# Building an antibody interface on a DUF6883 domain: a lysine-rich, strand-edged site

The chemical problem here was a mixed surface. The target was a DUF6883 domain-containing protein from Sphingosinicellaceae, and the site offered positive charge (Lys6, Lys22, Lys63, Arg67, Arg94), one acidic residue reached by the light chain (Glu55), and greasy or neutral patches between them (Ile57, Ala59, Val65, Phe99). Much of it lay on strands, with Gln18 and His60 in loops. A binder had to pair charges and fill the neutral patches at once.

Target sequence: MVPDAKVRDYLLNPDNLQNGGKAGLFASFGFAAAEWSVLAAALSRHVIDNEVVAETISAHGTKYVVRCNLMSPDGRNPCMTSVWIVDVGGSIYRLVTAF

The binder was an antibody Fv, written HC for the heavy chain and LC for the light chain, and numbered sequentially along each chain as shown.

Starting design: VH: EVQLVQSGAEVKKPGESLRISCKGSGYGFTEHFIEWVRQMPGKGLEWMGDIYPEISKATYSPSFQGHVTISADKSISTAYLQWSSLKASDTAMYYCAREHVEISGIFDYWGQGTLVTVSS VL: DIVMTQTPLSLPVTPGEPASISCKSSQSLFYSNSGKNELTWYLQKPGQSPQLLIYWASNRYSGVPDRFSGSGSGTDFTLKISRVEAEDVGVYYCQNALLFPLTFGQGTKLEIK

Predicted starting complex, target first:
């Protein structure tokens, strides 16, 4: 699950001072804020199509670190990291962040 | 730069309430769990619990369950530790810390600590 | 709860000499799904907050000098400092990072004599 607000208001928002330049990073690969659903779909594919490179247990559930290629609009498909959590007793991957 | 800045020292009496704060900056606040750690005078470190600010979900060590409340306001990048009724045994230094985004159970940045003194 | 036992509790060291701290857990900290031992080391310098040194028993955190090394597996872990410097004084804590509640050792106070 990739929350709409996380993509629209955080990852792709150039005015969000807490995102550490993530909006500029994703924009450089062709992701546009006006079409934020494209990134949401790409991140949903990222967790399905790529390798889990780390798995750790947290108090809130199991974290999974996924690398590498994120399908991008400009076709460069950069090696990105996405971090996911599955809640205790749950089965749904929920996006924590990407970078 | 990543910073966790805690509220100032507190002097309280038994039975009083208290809320202390931990404000994160220089990183994506909602990407990380915030941990609370107690250090009693002259003693070691004790994990109290944590919070996932994105969804406002707290977990607690059994030793602290029901004694404190952990909360967060993600709109101001702030986590809170709260007592409804302080005891003298709550006298301690309280740290907040950030859990590493990829590796659970490790705390890569710590606040400066908040000294809480509870005396009659 | 996993009990983390550190020895020694006090460690006076002459500058330039090695130091070694033992940490034992009451249960294995090995996570079979990752192949990692979830044991963490922190240093709390006098008057400061703790700082992360070692994760996964042997991995140095960014910026930590290479004179610090961690080793061990399962229930037995060691932190070594190859040559102690004055800036290394403080209390060293090991931490269970696998099983909840997370727990710390009682601390080892390293002092320059």
């Amino acid at each position: 699950m990739v929350p709409d607000a996380k993509v629209r208001d955080y990852l792709l928002n150039p005015d969000n001072l807490q995102n550490g330049g993530k909006a500029g990073l994703f924009a450089s690969f062709g992701f546009a804020a006006a079409e934020w659903s494209v990134l949401a779909a790409a991140l949903s594919r990222h967790v399905i199509d790529n390798e889990v490179v780390a798995e750790t247990i947290s108090a809130h559930g199991t974290k999974y670190v996924v690398r590498c290629n994120l399908m991008s609009p400009d076709g460069r498909n950069p090696c990105m990291t996405s971090v996911w959590i599955v809640d205790v007793g749950g089965s749904i991957y929920r996006l924590v962040t990407a970078f | 730069e990543v910073q966790l800045v805690q509220s100032g020292a507190e002097v309280k009496k038994p039975g009083e309430s208290l809320r202390i704060s931990c404000k994160g900056s220089g990183y994506g606040f909602t990407e990380h769990f915030i941990e609370w750690v107690r250090q009693m005078p002259g003693k070691g470190l004790e994990w109290m619990g944590d919070i996932y600010p994105e969804i406002s979900k707290a977990t607690y060590s059994p030793s602290f369950q029901g004694h404190v409340t952990i909360s967060a306001d993600k709109s101001i990048s702030t986590a809170y530790l709260q007592w409804s009724s302080l005891k003298a045994s709550d006298t301690a230094m309280y740290y907040c810390a950030r859990e590493h985004v990829e590796i659970s159970g490790i705390f890569d940045y710590w606040g400066q600590g908040t000294l809480v003194t509870v005396s009659s | 709860d996993i009990v983390m036992t550190q020895t020694p509790l006090s460690l006076p060291v002459t500058p330039g000499e090695p130091a070694s701290i033992s940490c034992k857990s009451s249960q294995s900290l090995f996570y079979s799904n990752s192949g990692k031992n979830e044991l963490t080391w922190y240093l709390q310098k006098p008057g400061q907050s703790p700082q992360l040194l070692i994760y996964w028993a042997s991995n140095r955190y960014s910026g930590v000098p290479d004179r610090f090394s961690g080793s061990g597996s399962g229930t037995d872990f060691t932190l070594k400092i190859s040559r102690v410097e004055a800036e290394d004084v403080g209390v060293y804590y090991c931490q269970n990072a696998l099983l909840f509640p997370l727990t710390f050792g009682q601390g080892t106070k390293l002092e320059i004599k």

In the starting model, HC Glu31 bridged to target Lys22, HC Glu54 to Lys6, HC Glu99 to Lys63 and HC Glu102 to Arg67. HC Phe33 and LC Phe100 covered neutral surface, while LC Tyr31 and LC Asn33 hydrogen-bonded to target Glu55. All the structures and binding outcomes below were calculated; none was measured. Each variant was compared with the parent, meaning the best design up to that point.

## HC p.Phe29Gly/p.Lys57Arg

When HC p.Phe29Gly/p.Lys57Arg was introduced, the predicted verdict for binding was a severe impairment, so the parent stayed as it was. In the parent, Phe29 in CDR-H1 made only slight contact with target Gln18, and Lys57 in CDR-H2 lay against target His60. Neither replacement could be placed reliably in the new model. Glycine removed a whole aromatic side chain, whereas arginine kept the positive charge, so the glycine may have mattered more, but the pair was never separated.

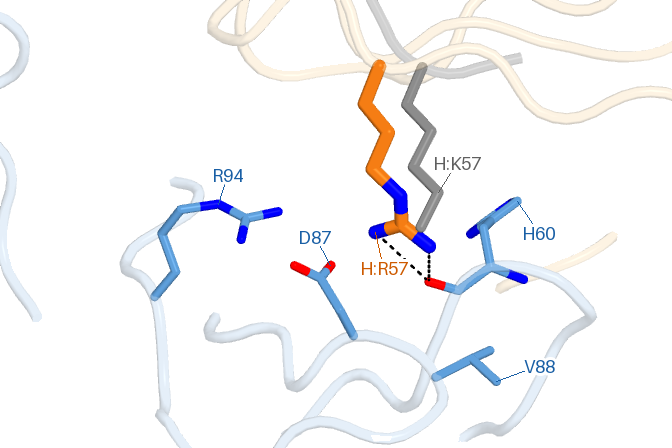
Close-up of HC p.Lys57Arg with target His60, Asp87, Val88 and Arg94; the old side chain is gray, the new one orange and the target's residues blue. In every panel, a dashed line is a polar contact in that particular model; the text follows the consensus of the predictions, so the two can differ.

## HC p.Glu102Met

Here HC p.Glu102Met was examined. Binding to the target was predicted to be diminished by it, and the parent was kept. Glu102, in CDR-H3, had rested on target Val65 and Phe99 while forming a salt bridge with Arg67. Methionine kept both neutral contacts and its backbone picked up a hydrogen bond to target Thr56, but the salt bridge was gone. The likely reason is that an uncharged side chain could not pair with Arg67.

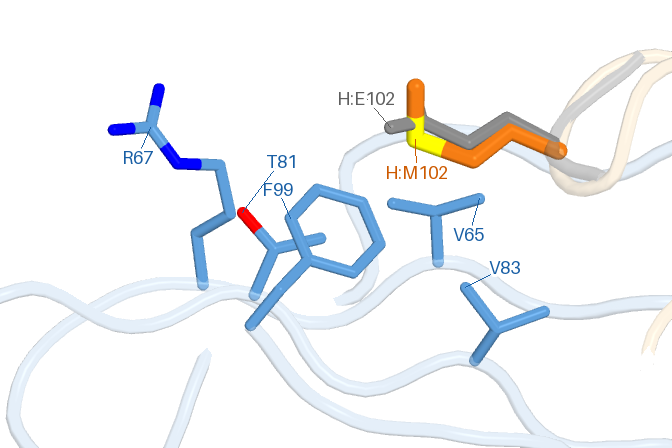
Close-up of HC p.Glu102Met with target Val65, Arg67, Thr81, Val83 and Phe99.

## HC p.Phe33Ser/p.Ser104Tyr

The variant with HC p.Phe33Ser/p.Ser104Tyr was predicted to be a far weaker hit than the parent, which remained unchanged. Phe33 in CDR-H1 had covered target Ser58, His60 and Lys63. Ser104 in CDR-H3 had touched target Thr56 and Ser58 and hydrogen-bonded to Thr56 through both backbone and side chain. The model gave no dependable position for either new residue. One change removed bulk and the other added it, so a mismatch in size is a fair inference, though the two effects cannot be divided.

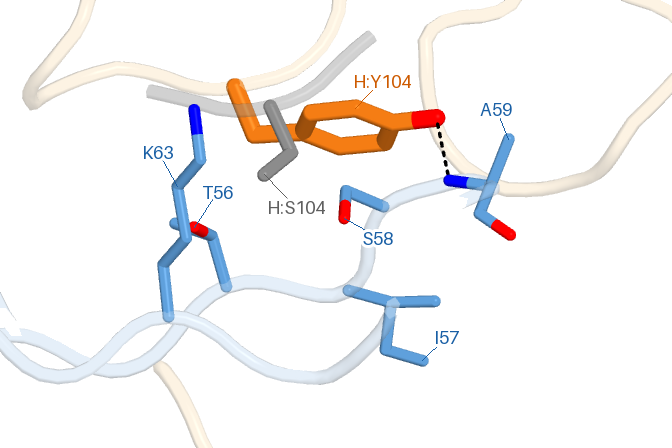
Close-up of HC p.Ser104Tyr with target Thr56, Ile57, Ser58, Ala59 and Lys63.

## HC p.Phe33Gly/LC p.Asn33Thr

With HC p.Phe33Gly/LC p.Asn33Thr introduced, the predicted verdict was again a severe impairment, and the parent carried on. HC Gly33 held no lasting contact with the target, so the cover over Ser58, His60 and Lys63 disappeared. LC Thr33, in CDR-L1, still touched target Glu55 but lost the hydrogen bond that asparagine had made. A new salt bridge between HC Glu54 and target Arg94 did not make up the difference. Loss of the aromatic bulk probably contributed, but the light-chain change came with it.

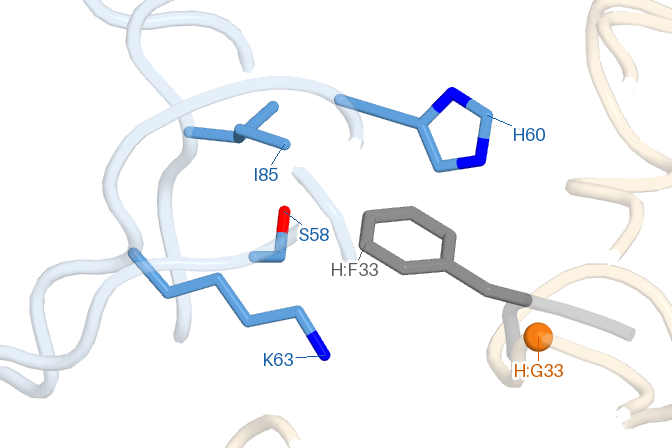
Close-up of HC p.Phe33Gly with target Ser58, His60, Lys63 and Ile85.

## HC p.Gly28Leu/LC p.Phe100Glu

Here HC p.Gly28Leu/LC p.Phe100Glu was examined. Binding was predicted to be greatly diminished by it, and the parent was retained. Gly28 in CDR-H1 had shared a backbone-to-backbone hydrogen bond with target Gln18. LC Phe100 in CDR-L3 had covered target Ile57, Ser58 and Ala59. Neither substitute settled into a trustworthy position. A charged glutamate is a poor match for the neutral patch that phenylalanine had covered, which may be part of the answer; the share due to leucine is unknown.

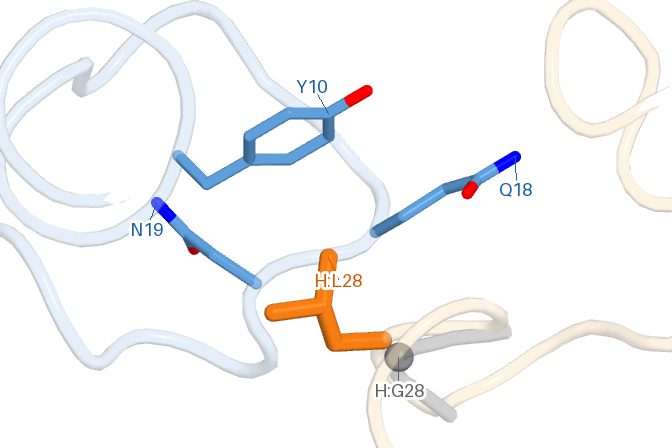
Close-up of HC p.Gly28Leu with target Tyr10, Gln18 and Asn19.

## HC p.Gly28Tyr/p.Glu31Arg

The variant with HC p.Gly28Tyr/p.Glu31Arg came out, by prediction, as a much weaker hit than the parent, which was not replaced. In the parent, CDR-H1 residue Glu31 hydrogen-bonded to target Tyr10 and Thr97, touched both, and formed a salt bridge with Lys22. The variant's model placed neither Tyr28 nor Arg31 with any certainty. Arginine reversed the charge facing Lys22, so repulsion is a reasonable inference, with Tyr28 as a possible accomplice.

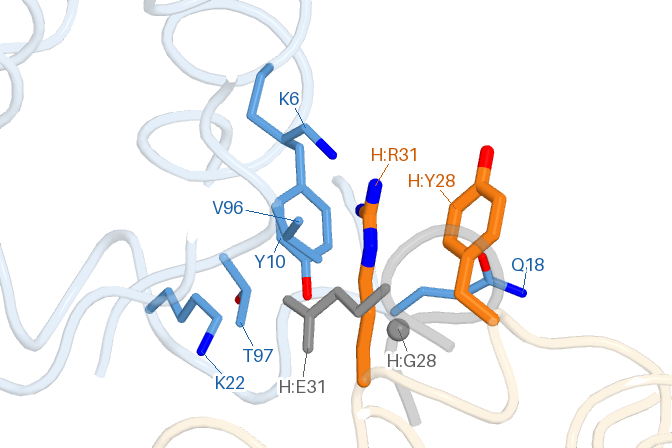
Close-up of HC p.Gly28Tyr/p.Glu31Arg with target Lys6, Tyr10, Gln18, Lys22, Val96 and Thr97.

## HC p.Thr59Asn/p.Ser104Thr

When HC p.Thr59Asn/p.Ser104Thr was introduced, binding was predicted to be severely impaired, and the parent stood. The contacts did not explain this. Asn59, in CDR-H2, kept its touch on target Ala59 and added a hydrogen bond to His60. Thr104 kept both hydrogen bonds to target Thr56 and its contact with Thr56 and Ser58, and reached Ile57 as well. A list of gained contacts was evidently no guarantee of a better prediction.

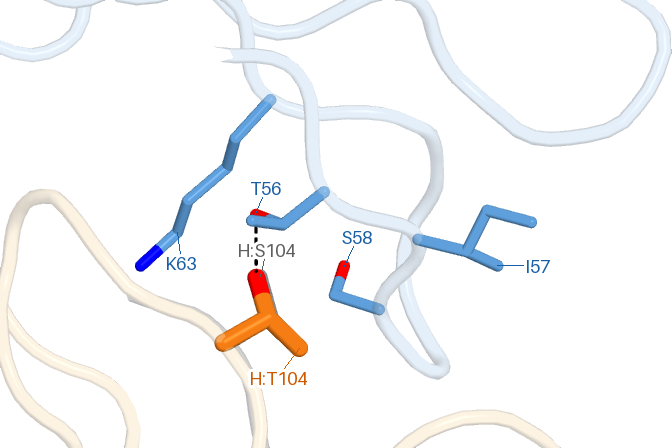
Close-up of HC p.Ser104Thr with target Thr56, Ile57, Ser58 and Lys63.

## HC p.Ser104Met/LC p.Phe100Trp

Here HC p.Ser104Met/LC p.Phe100Trp was examined. Predicted binding was strongly diminished by it, so the parent was kept. Both changes enlarged side chains that faced the same stretch of target, Thr56 to Ala59. Neither new residue could be located with confidence. Crowding is the simplest inference, and it could have come from either residue or both.

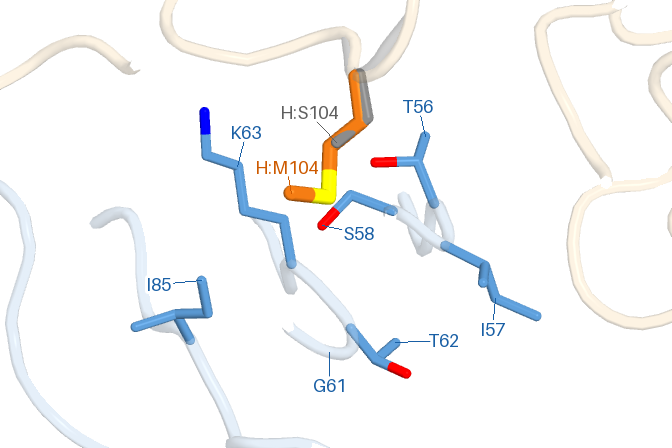
Close-up of HC p.Ser104Met with target Thr56, Ile57, Ser58, Gly61, Thr62, Lys63 and Ile85.

## HC p.Thr59Phe

The variant with HC p.Thr59Phe was predicted to be a weaker hit than the parent, and was set aside. This change was made alone, so the result belongs to it. Phe59 touched target His60 as well as Ala59, and HC Glu102 gained a backbone hydrogen bond to target Thr56. The contacts therefore pointed the other way from the outcome. The ring may simply have been too large here, but the model did not show that directly.

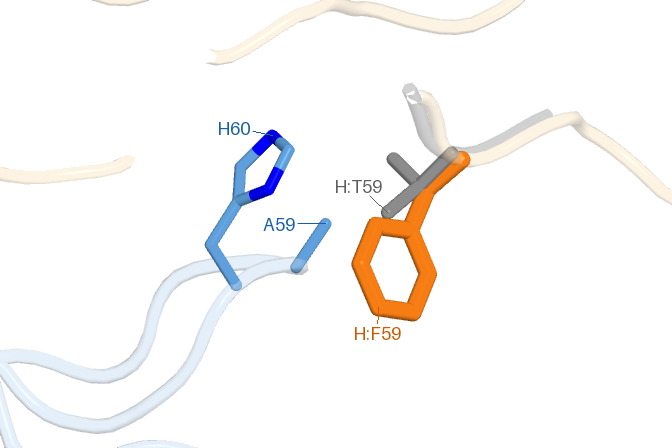
Close-up of HC p.Thr59Phe with target Ala59 and His60.

## LC p.Tyr31Asn/p.Phe100Ile

With LC p.Tyr31Asn/p.Phe100Ile introduced, the predicted verdict was a severe impairment, and the parent was unchanged. LC Tyr31 in CDR-L1 had hydrogen-bonded to target Glu55 and covered Glu55 and Ile57, next to the patch under LC Phe100. Both replacements were left without a reliable position. Two aromatic side chains were lost together, which probably left this side of the site poorly covered, but neither loss was tested alone.

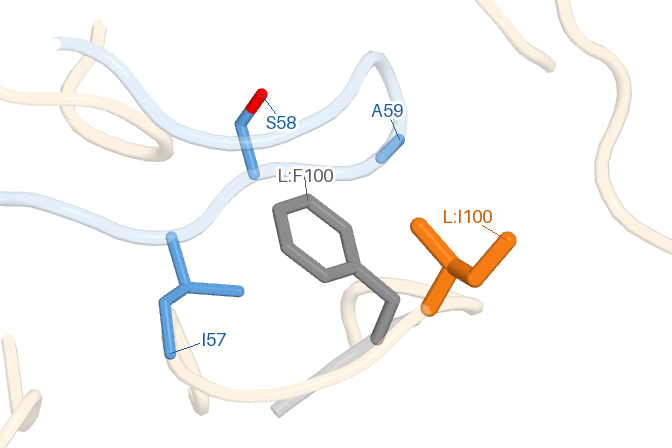
Close-up of LC p.Phe100Ile with target Ile57, Ser58 and Ala59.

## HC p.Glu54Asp

Here HC p.Glu54Asp was examined. Binding to the target was predicted to be enhanced by it, and this variant became the new parent. Asp54, in CDR-H2, kept the salt bridge to target Lys6 with a shorter side chain. Elsewhere, the backbone hydrogen bond between HC Gly28 and target Gln18 was lost. The charge pairing was preserved, but the contacts do not say why aspartate should be better than glutamate.

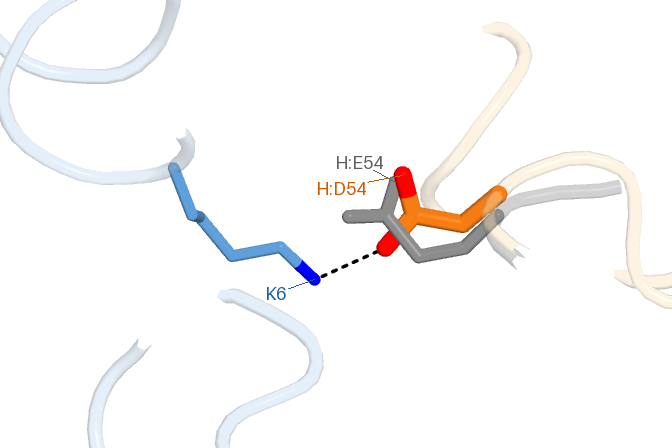
Close-up of HC p.Glu54Asp with target Lys6.

## HC p.Thr59Ile/p.Gly105Asn

The variant with HC p.Thr59Ile/p.Gly105Asn was predicted to be a stronger hit than the Asp54 parent, and both changes were carried forward. Ile59 touched target His60 in addition to Ala59. Asn105, in CDR-H3, replaced a glycine that had no lasting contact, and its side chain hydrogen-bonded to the backbone of target Ile57. Added nonpolar cover and a new polar contact are both plausible contributors, but the pair was not split.

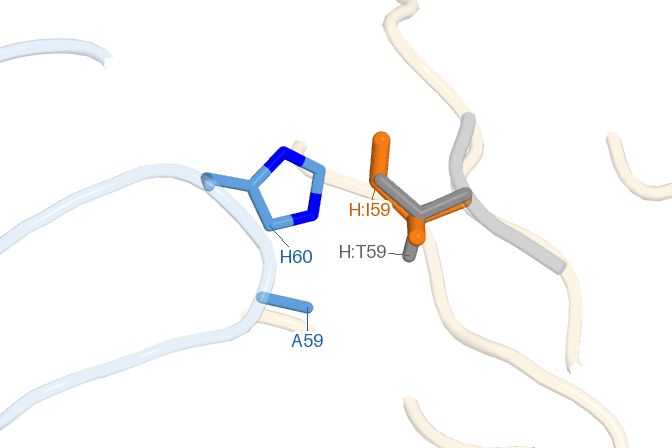
Close-up of HC p.Thr59Ile with target Ala59 and His60.

## HC p.Asp54Gly

When HC p.Asp54Gly was introduced into the new parent, the predicted verdict was a severe impairment, and Asp54 was kept. Gly54 had no lasting contact with the target, the salt bridge to Lys6 vanished, and the whole binding pose shifted. Since this was a single change, the inference is fairly direct: without a side chain, position 54 could not offer a negative charge to Lys6.

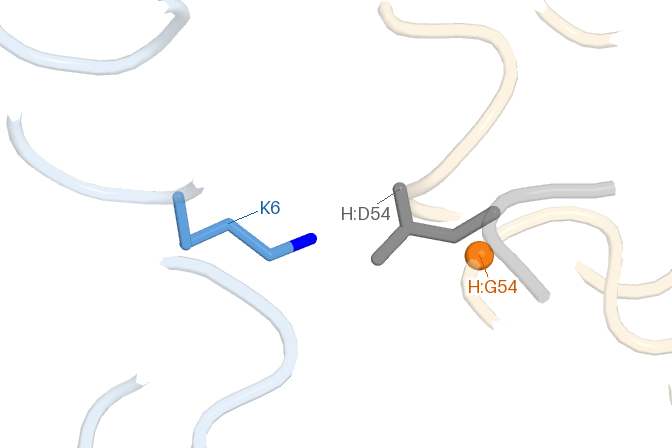
Close-up of HC p.Asp54Gly with target Lys6.

## HC p.Glu31Asp/p.Ser104Ala

Here HC p.Glu31Asp/p.Ser104Ala was examined. Predicted binding was enhanced by it, and the variant became the parent. Asp31 kept everything Glu31 had done: hydrogen bonds to target Tyr10 and Thr97, contact with both, and the salt bridge with Lys22. Ala104 gave up the side-chain hydrogen bond to target Thr56 but kept the backbone one, along with contact to Thr56 and Ser58. The contacts do not explain the gain, nor which change earned it.

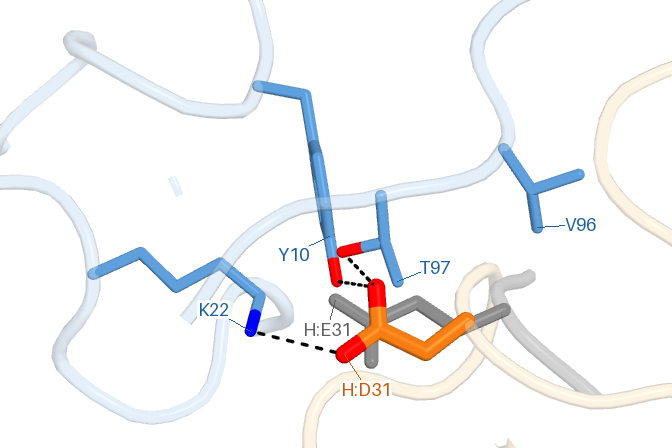
Close-up of HC p.Glu31Asp with target Tyr10, Lys22, Val96 and Thr97.

## HC p.Asp31Val/p.Ile51Leu

The variant with HC p.Asp31Val/p.Ile51Leu was predicted to be a weaker hit than the parent, which was left in place. Val31 lay against target Tyr10, Val96 and Thr97 but lost the hydrogen bonds and the salt bridge with Lys22. Leu51, in CDR-H2, grazed target His60 just as Ile51 had, and HC Gly28 regained its backbone hydrogen bond to Gln18. Loss of the negative charge opposite Lys22 is the likeliest reason, although Leu51 cannot be cleared.

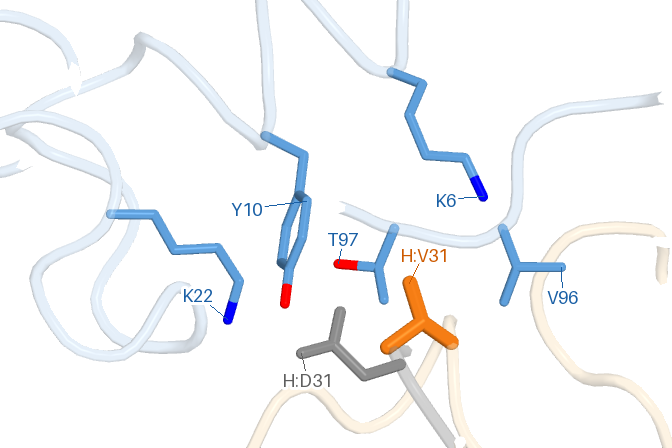
Close-up of HC p.Asp31Val with target Lys6, Tyr10, Lys22, Val96 and Thr97.

## The best design overall

The best design was the variant carrying HC p.Glu31Asp/p.Glu54Asp/p.Thr59Ile/p.Ser104Ala/p.Gly105Asn, with the light chain untouched. It was predicted to bind far better than the starting design.

Final design: VH: EVQLVQSGAEVKKPGESLRISCKGSGYGFTDHFIEWVRQMPGKGLEWMGDIYPDISKAIYSPSFQGHVTISADKSISTAYLQWSSLKASDTAMYYCAREHVEIANIFDYWGQGTLVTVSS VL: DIVMTQTPLSLPVTPGEPASISCKSSQSLFYSNSGKNELTWYLQKPGQSPQLLIYWASNRYSGVPDRFSGSGSGTDFTLKISRVEAEDVGVYYCQNALLFPLTFGQGTKLEIK

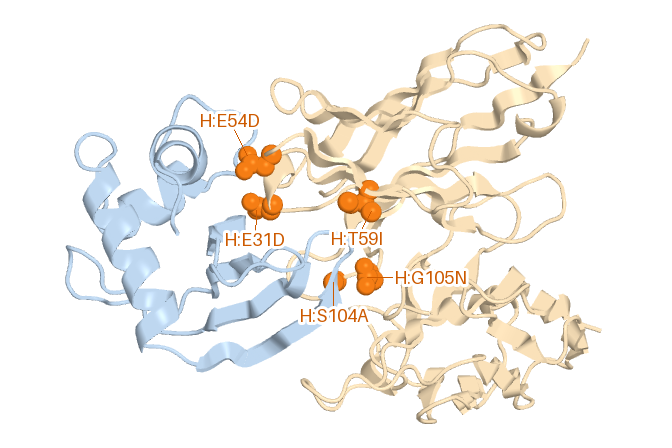
The whole final complex, with the target pale blue, the binder pale orange and the side chains that differ from the start shown as orange spheres.

## What this target wants from a binder

The predictions favored acidic side chains opposite the target's basic residues. HC position 54 gave the clearest case: aspartate was better than glutamate, and glycine was far worse. HC 31 fitted the same picture, with an acid facing Lys22, while arginine and valine both lost ground in paired changes. HC Glu102 should stay acidic for Arg67, since methionine alone was worse.

Aromatic cover appeared important at HC Phe33, LC Tyr31 and LC Phe100. Every replacement tried there did badly, though always alongside a second change, so that advice is firm in direction but not in proof. Keeping HC Gly28 and HC Phe29 was favored with the same caution.

Size needed care at two heavy-chain positions. At 59, isoleucine was part of a gain, while phenylalanine alone was worse. At 104, alanine was part of a gain, while threonine, methionine and tyrosine all appeared in failing pairs, so a small residue looks safest. Asparagine at HC 105 is worth keeping for its hydrogen bond to the backbone of target Ile57, although its own share was never isolated.

The things to avoid are lost or reversed charge near the lysines, bulk at HC 104, and trusting a longer contact list by itself.